Interviewer: The target is the DUF6973 domain-containing protein from Escherichia coli: LQMTNMISYQGLVRTFPNSAYQFGYDMDAIVGGAHNGAADAMRHCYLMCRMTKTFGSTIADVIGKNHEAAGDRQGQPAKERIMDLKNNTVGIACGDFSAKCSDACIEKYNTGQLFGLDGIKADNPIKAKQGSSDASNY

The starting binder is: MKLVDVVKMIMKKVEGVDDGAGDPDEDIDLDFDLDDLSPASKSLAKAIIIEVKKRVKAIKKLKSKTIRKNLLKVLVKKVKFVPVKYDPDAQ

Designer: Every structure and outcome here is a computed prediction, with no binding measured.

Interviewer: In S43Y/A47L, the binder's Ser43 grazes target Val62 and Asn66, and its Ala47 packs against target Thr58, Ile59 and Val62. What is the expected effect?

Designer: Binding is expected to diminish. No reliable pose emerges, perhaps because the larger side chains crowd the target's helix.

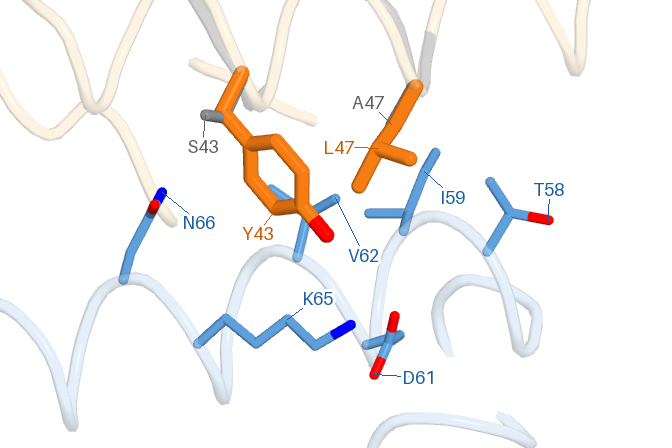
S43Y/A47L overlaid on the earlier pose near target Thr58, Ile59, Val62 and Asn66, with old side chains gray, new ones orange and target residues blue. In every panel, a dashed line is a polar contact in that particular model; the text follows the consensus of the predictions, so the two can differ.

Interviewer: S43K/A47Y replaces the same two residues. Does it retain, exceed or fall short of the starting binder?

Designer: It is predicted to fall short, again without a dependable pose. Bulk may be the trouble at either position.

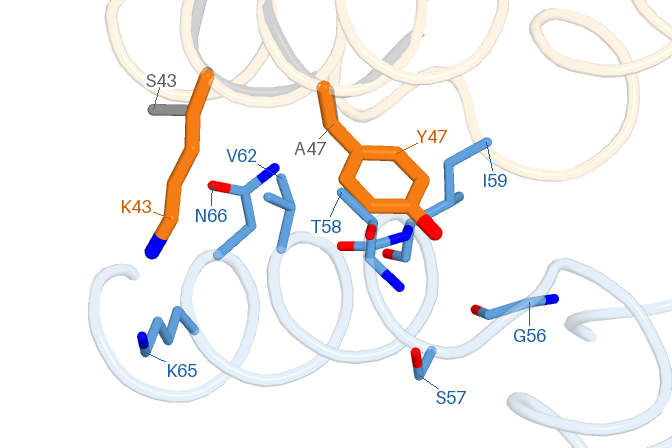
S43K/A47Y overlaid on the earlier pose near target Thr58, Ile59, Val62 and Asn66.

Interviewer: In V79R/K85N, Val79 has no steady contact, while Lys85 brushes target Asn5, Ile7, Ser8 and Phe55. Gain, loss or no change?

Designer: A predicted gain, making this the running best. Asn85 forms a backbone-to-backbone hydrogen bond with target Ile7, and the binder's Pro83 now packs on target Ile59. Arg79 finds no steady partner. The backbone pairing may help, though the mutations aren't tested separately.

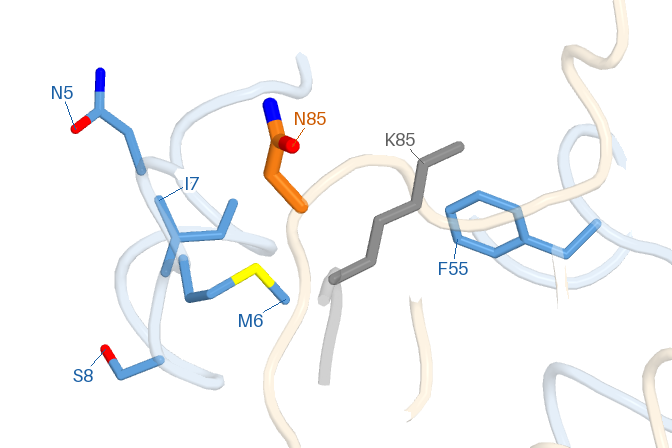
K85N near target Asn5, Ile7, Ser8 and Phe55.

Interviewer: V84G changes a third-helix valine with no lasting target contact. What is the expected outcome?

Designer: Probably much weaker binding, with no trustworthy pose. Contacts don't explain it, but flexible glycine may loosen the helix.

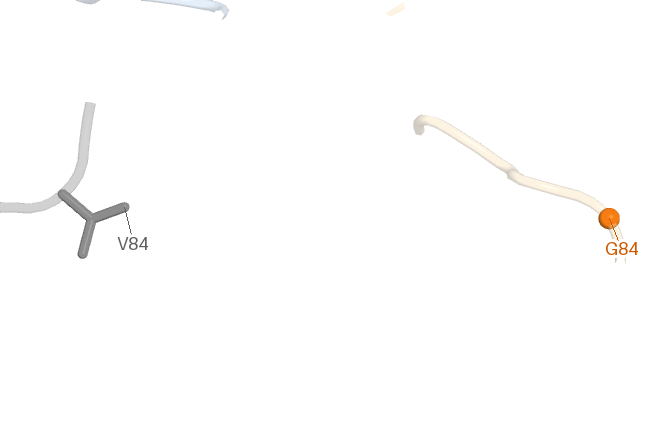
V84G overlaid on the earlier pose, with no target residue close enough to draw.

Interviewer: P83V replaces the proline resting on target Phe55 and Ile59. Is binding diminished?

Designer: Yes, in the prediction. Val83 holds neither contact, although the binder's Val82 picks up target Phe55 and its Val84 target Met3. Valine's short, branched shape may fit poorly here.

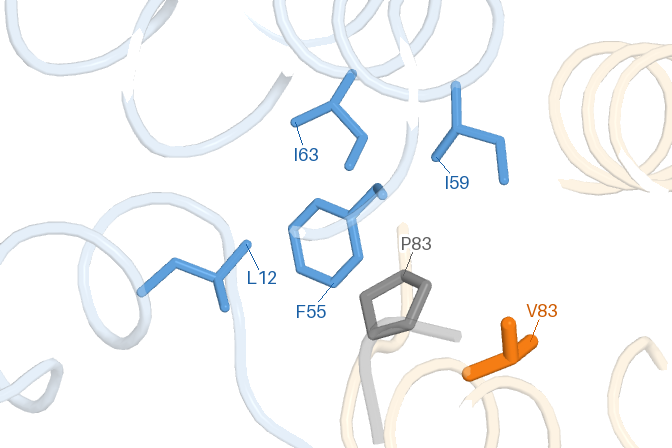
P83V near target Phe55 and Ile59.

Interviewer: In L3Y/V4P, neither original residue steadily touches the target. Is this mutant a better binder than the running best?

Designer: Yes, it is predicted to be, and it takes over. Tyr3 makes no steady contact, but Pro4 packs on target Met6. In the binder's tail, Ala90 pairs backbones with target Tyr9, while Gln91 hydrogen-bonds to target His67 and packs on Ala70. These additions seem to outweigh the binder's Ala47 and Ile50 leaving target Thr58.

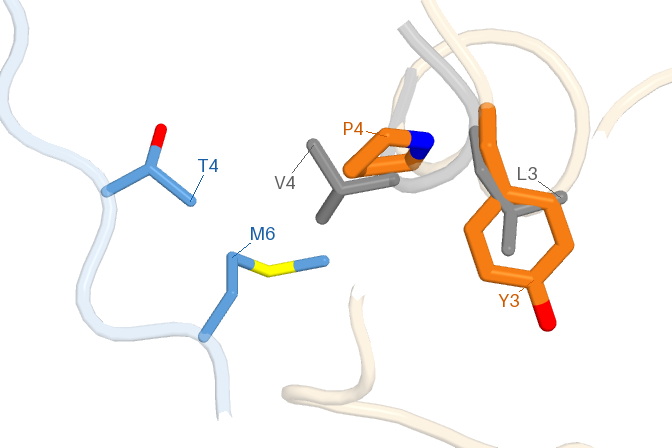
L3Y/V4P near target Thr4 and Met6.

Interviewer: In L44I/A47L, Leu44 lies against target Val62 and Ile63, and Ala47 against target Ile59 and Val62. What effect do you expect?

Designer: Sharply diminished predicted binding, with no settled pose. Both residues stay hydrophobic, so shape is the likelier problem.

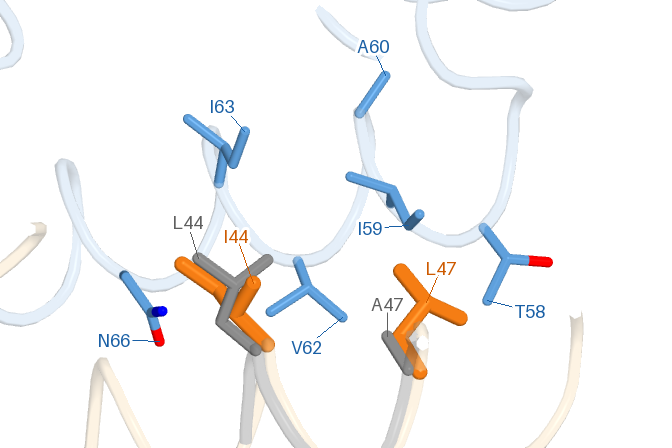
L44I/A47L overlaid on the earlier pose near target Ile59, Val62 and Ile63.

Interviewer: P83E puts glutamate where proline touches target Phe55 and Ile59. How does it compare with the running best?

Designer: It is predicted to fall far short. Glu83 has no steady contact and the pose shifts. New contacts form elsewhere, but the binder's Pro4 leaves target Met6 and its Ser43 loses a hydrogen bond to target Asn66. A charge probably suits this greasy patch badly.

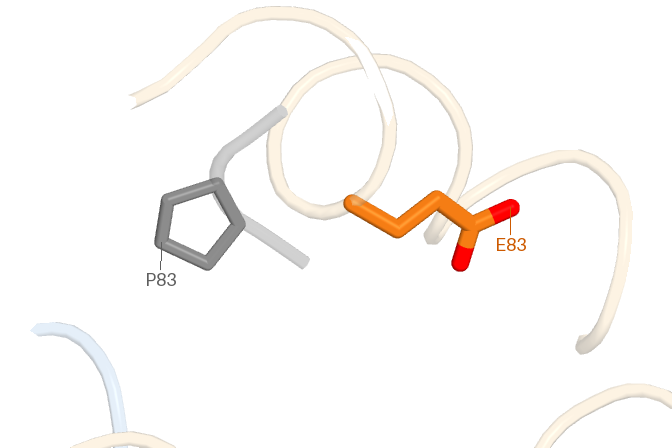
P83E with the old binder overlaid on the new pose, and no target residue close enough to draw.

Interviewer: In P4M/V82L, Pro4 sits on target Met6 and Val82 skims target Phe55. Gain, loss or no change?

Designer: A predicted loss. Met4 gives up the contact and Leu82 still only skims, though the binder's Ala47 regains target Thr58. Proline's rigid ring may have helped position the first helix.

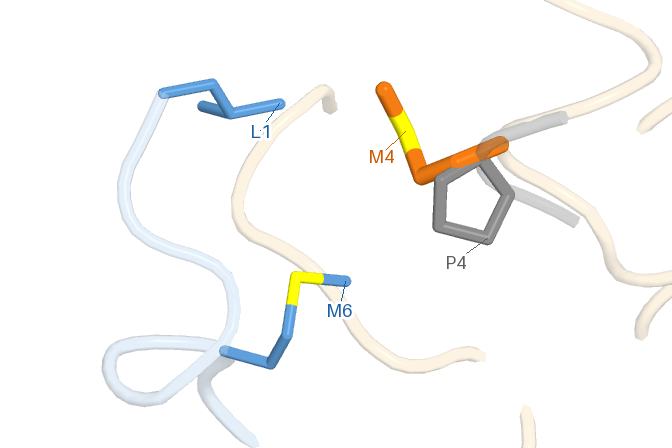
P4M near target Leu1 and Met6.

Interviewer: In K80H/D87W, Lys80 grazes target Thr54 and Phe55, while Asp87 packs on target Met6 and pairs backbones with Ile7. What is the likely outcome?

Designer: Probably much poorer binding. The pose moves, His80 remains peripheral, and Trp87 merely brushes target Tyr9 and Gln10. The binder's Pro4 and Ala90 also lose their holds. Tryptophan may be too large to let the tail lie along the target.

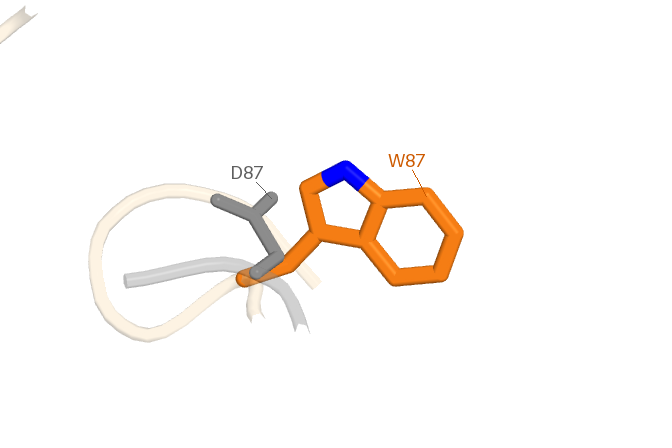
D87W with the old binder overlaid on the new pose, and no target residue close enough to draw.

Interviewer: K80L/F81N changes that same lysine, plus Phe81, which packs on target Phe55. Is binding diminished?

Designer: No, it is predicted to be about the same, and the running best stays. Leu80 has no steady contact and Asn81 only grazes target Thr54 and Phe55. The binder's Ala47 and Glu51 engage target Thr58, possibly compensating.

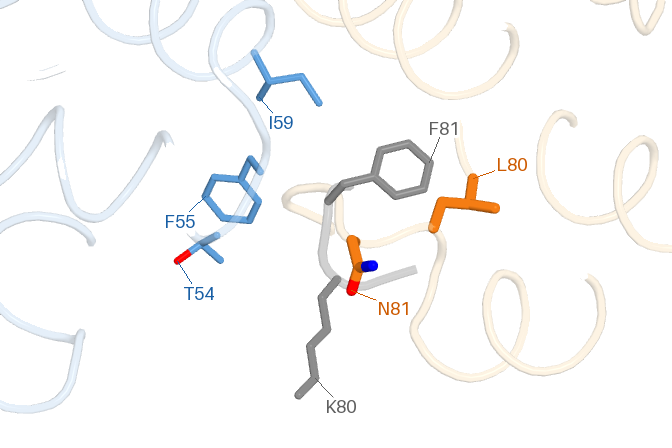
K80L/F81N near target Thr54, Phe55 and Ile59.

Interviewer: In A40H/N85F, Ala40 packs on target Asn66 and hydrogen-bonds to it through the backbone, while Asn85 pairs with target Ile7. Is this the better binder?

Designer: No, it is predicted to be far poorer. His40 keeps those contacts and adds hydrogen bonds to target Asn66 and Arg73. But Phe85 loses its pairing, the pose shifts, and the binder's Ser43 releases target Asn66. The new bonds apparently cannot make up for that.

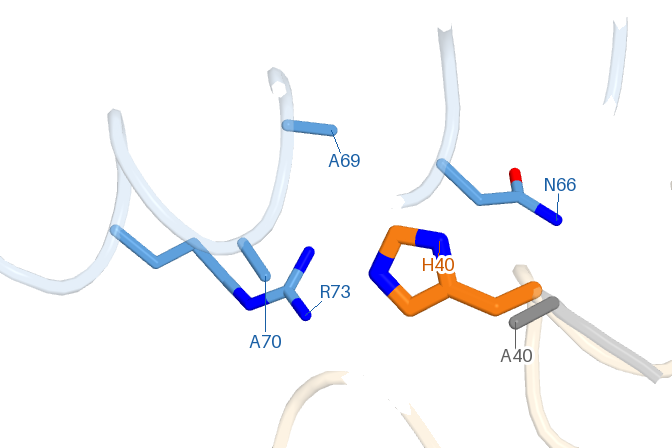
A40H near target Asn66 and Arg73.

Interviewer: In A47L/I48L, both original residues touch target Ile59, and Ala47 also touches target Val62. What effect is expected?

Designer: Binding is expected to drop steeply, and no convincing pose forms. Crowding at binder position 47 is plausible, but the second mutation could contribute.

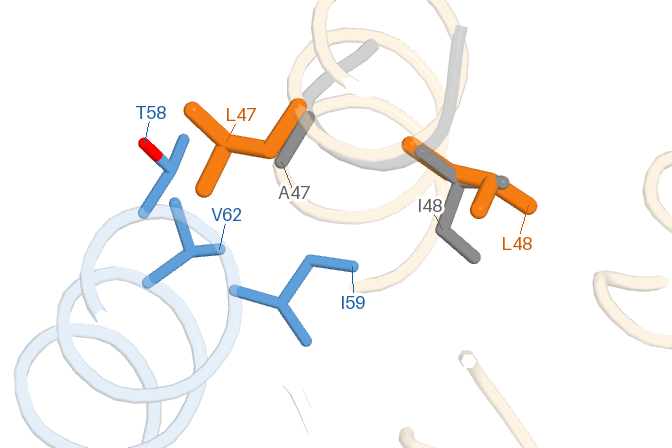
A47L/I48L overlaid on the earlier pose near target Thr58, Ile59 and Val62.

Interviewer: A47V changes only that alanine against target Ile59 and Val62. Does it retain, exceed or fall short of the running best?

Designer: It falls far short in the prediction, with no reliable pose. Two extra methyl groups are enough, suggesting that the helices meet too closely here for anything larger than alanine.

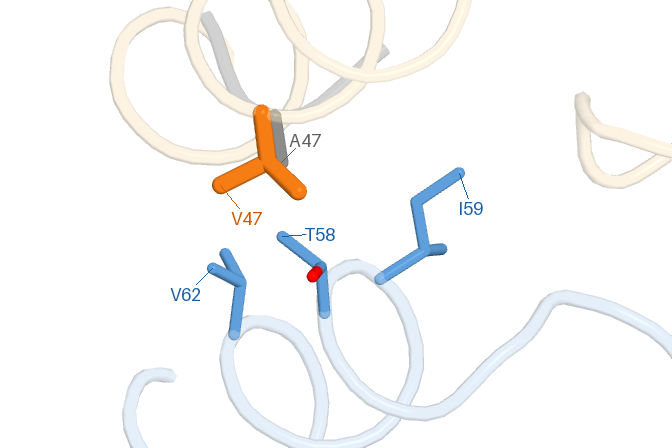
A47V overlaid on the earlier pose near target Thr58, Ile59 and Val62.

Interviewer: P83L swaps the proline on target Phe55 and Ile59 for leucine. Gain, loss or no change?

Designer: A large predicted gain, and the new running best. Leu83 keeps both contacts. The binder's Ala47 and Ile50 settle on target Thr58 and its Glu51 on target Gly56, although its Phe81 leaves target Phe55. Leucine probably combines the reach valine lacks with the nonpolar surface glutamate lacks.

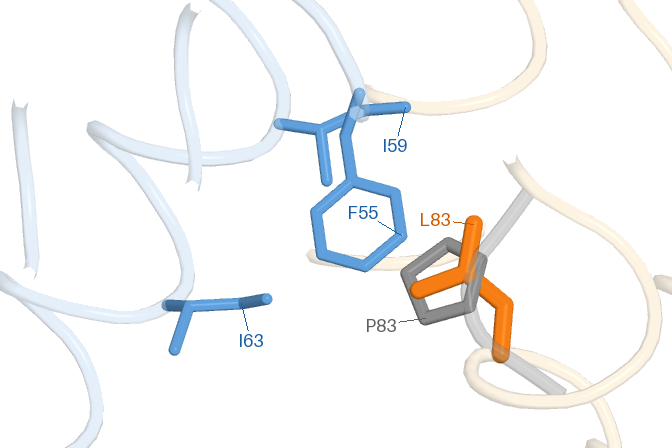
P83L near target Phe55, Ile59 and Ile63.

Interviewer: N85L replaces the asparagine that packs on target Ile7 and pairs with its backbone. What outcome is expected?

Designer: Probably much weaker binding. Leu85 has no steady contact, and the binder's Ser43, Lys78 and Ala90 lose hydrogen bonds to target Asn66, Lys53 and Tyr9. Lysine and phenylalanine also lacked the pairing, so asparagine may favor the backbone shape it requires.

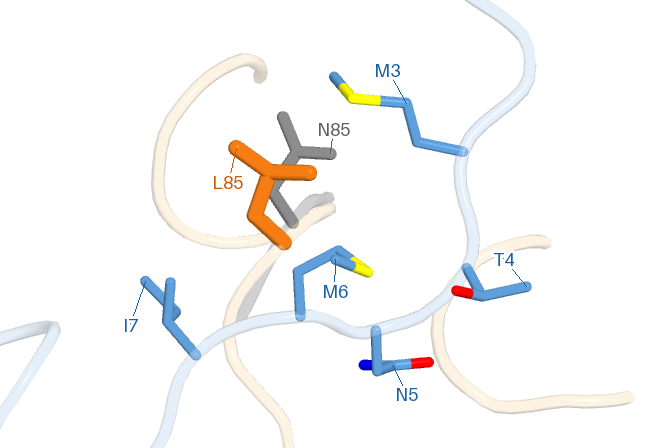
N85L near target Asn5, Met6 and Ile7.

Interviewer: In S43N/Y86K, Ser43 hydrogen-bonds to target Asn66, and Tyr86 nestles against target Ile7, Ser8, Leu12 and Ile63. Is binding diminished?

Designer: Yes, severely, according to the prediction, which finds no dependable pose. Lysine probably cannot replace a ring among those mostly hydrophobic residues, though Asn43 may share the blame.

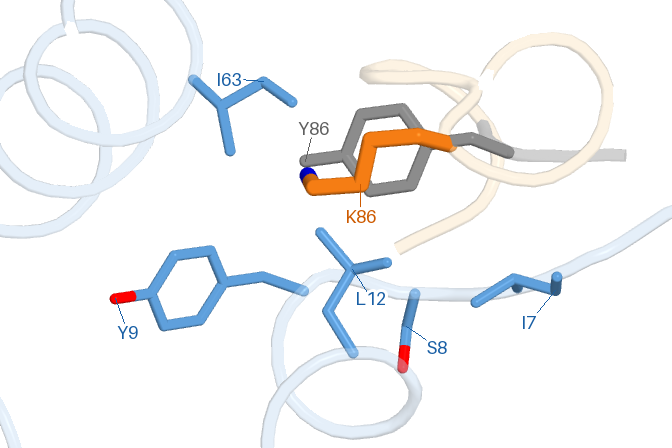
S43N/Y86K, showing Y86K overlaid on the earlier pose near target Ile7, Ser8, Leu12 and Ile63.

Interviewer: E51F replaces a glutamate that packs on target Gly56, Thr58 and Ile59 and hydrogen-bonds to Thr58's backbone and side chain. Does it beat the running best?

Designer: No, it is predicted to be poorer. Phe51 packs on target Phe55 and Ile59 but cannot make those bonds, and the binder's Ile50 leaves target Thr58. This spot near the start of a target helix seems to prefer a hydrogen-bond acceptor.

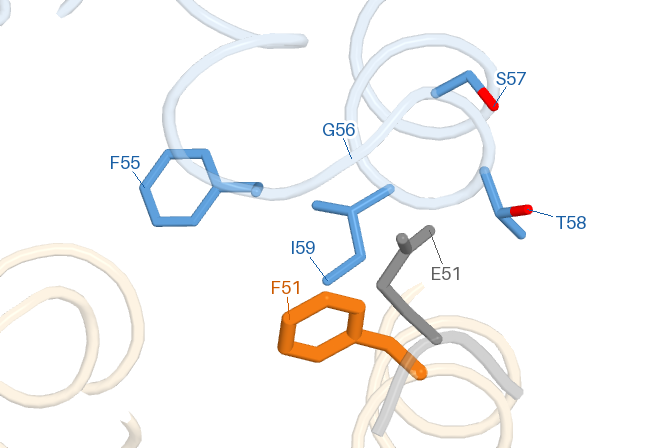
E51F near target Phe55, Gly56, Thr58 and Ile59.

Interviewer: Which design is best overall?

Designer: The one carrying L3Y/V4P/V79R/P83L/K85N, predicted to bind far better than the start: MKYPDVVKMIMKKVEGVDDGAGDPDEDIDLDFDLDDLSPASKSLAKAIIIEVKKRVKAIKKLKSKTIRKNLLKVLVKKRKFVLVNYDPDAQ

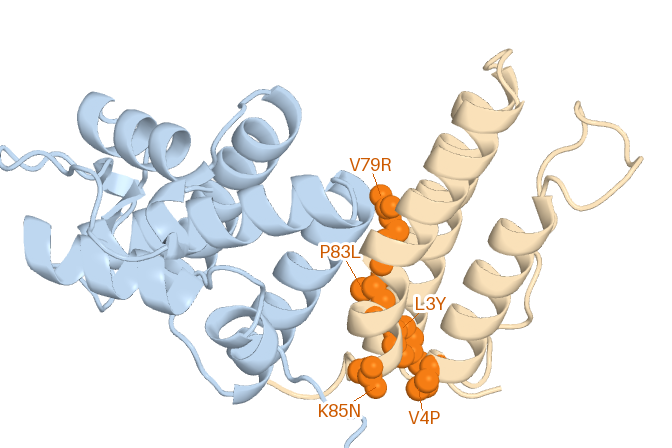
The final complex, with the target pale blue, the binder pale orange and side chains that differ from the start as orange spheres.

Interviewer: What does this target want from a binder?

Designer: The predictions favor a snug helix against target Thr58, Ile59, Val62, Ile63 and Asn66. On the binder, that means tiny Ala47, hydrophobic Leu44 and Ile48, and hydrogen bonds from Ser43, Glu51 and the backbone of Ala40.

They also favor leucine at binder position 83, covering target Phe55 and Ile59, and aromatic Tyr86 against target Ile7, Leu12 and Ile63. The binder's Asn85, Asp87, Ala90 and Gln91 pair backbones along target Ile7 to Gln10. Binder positions 80 and 81 look more forgiving.

They disfavor extra bulk at binder position 47, glutamate or valine at 83, glycine at 84, and large hydrophobic replacements at 51, 85 and possibly 87.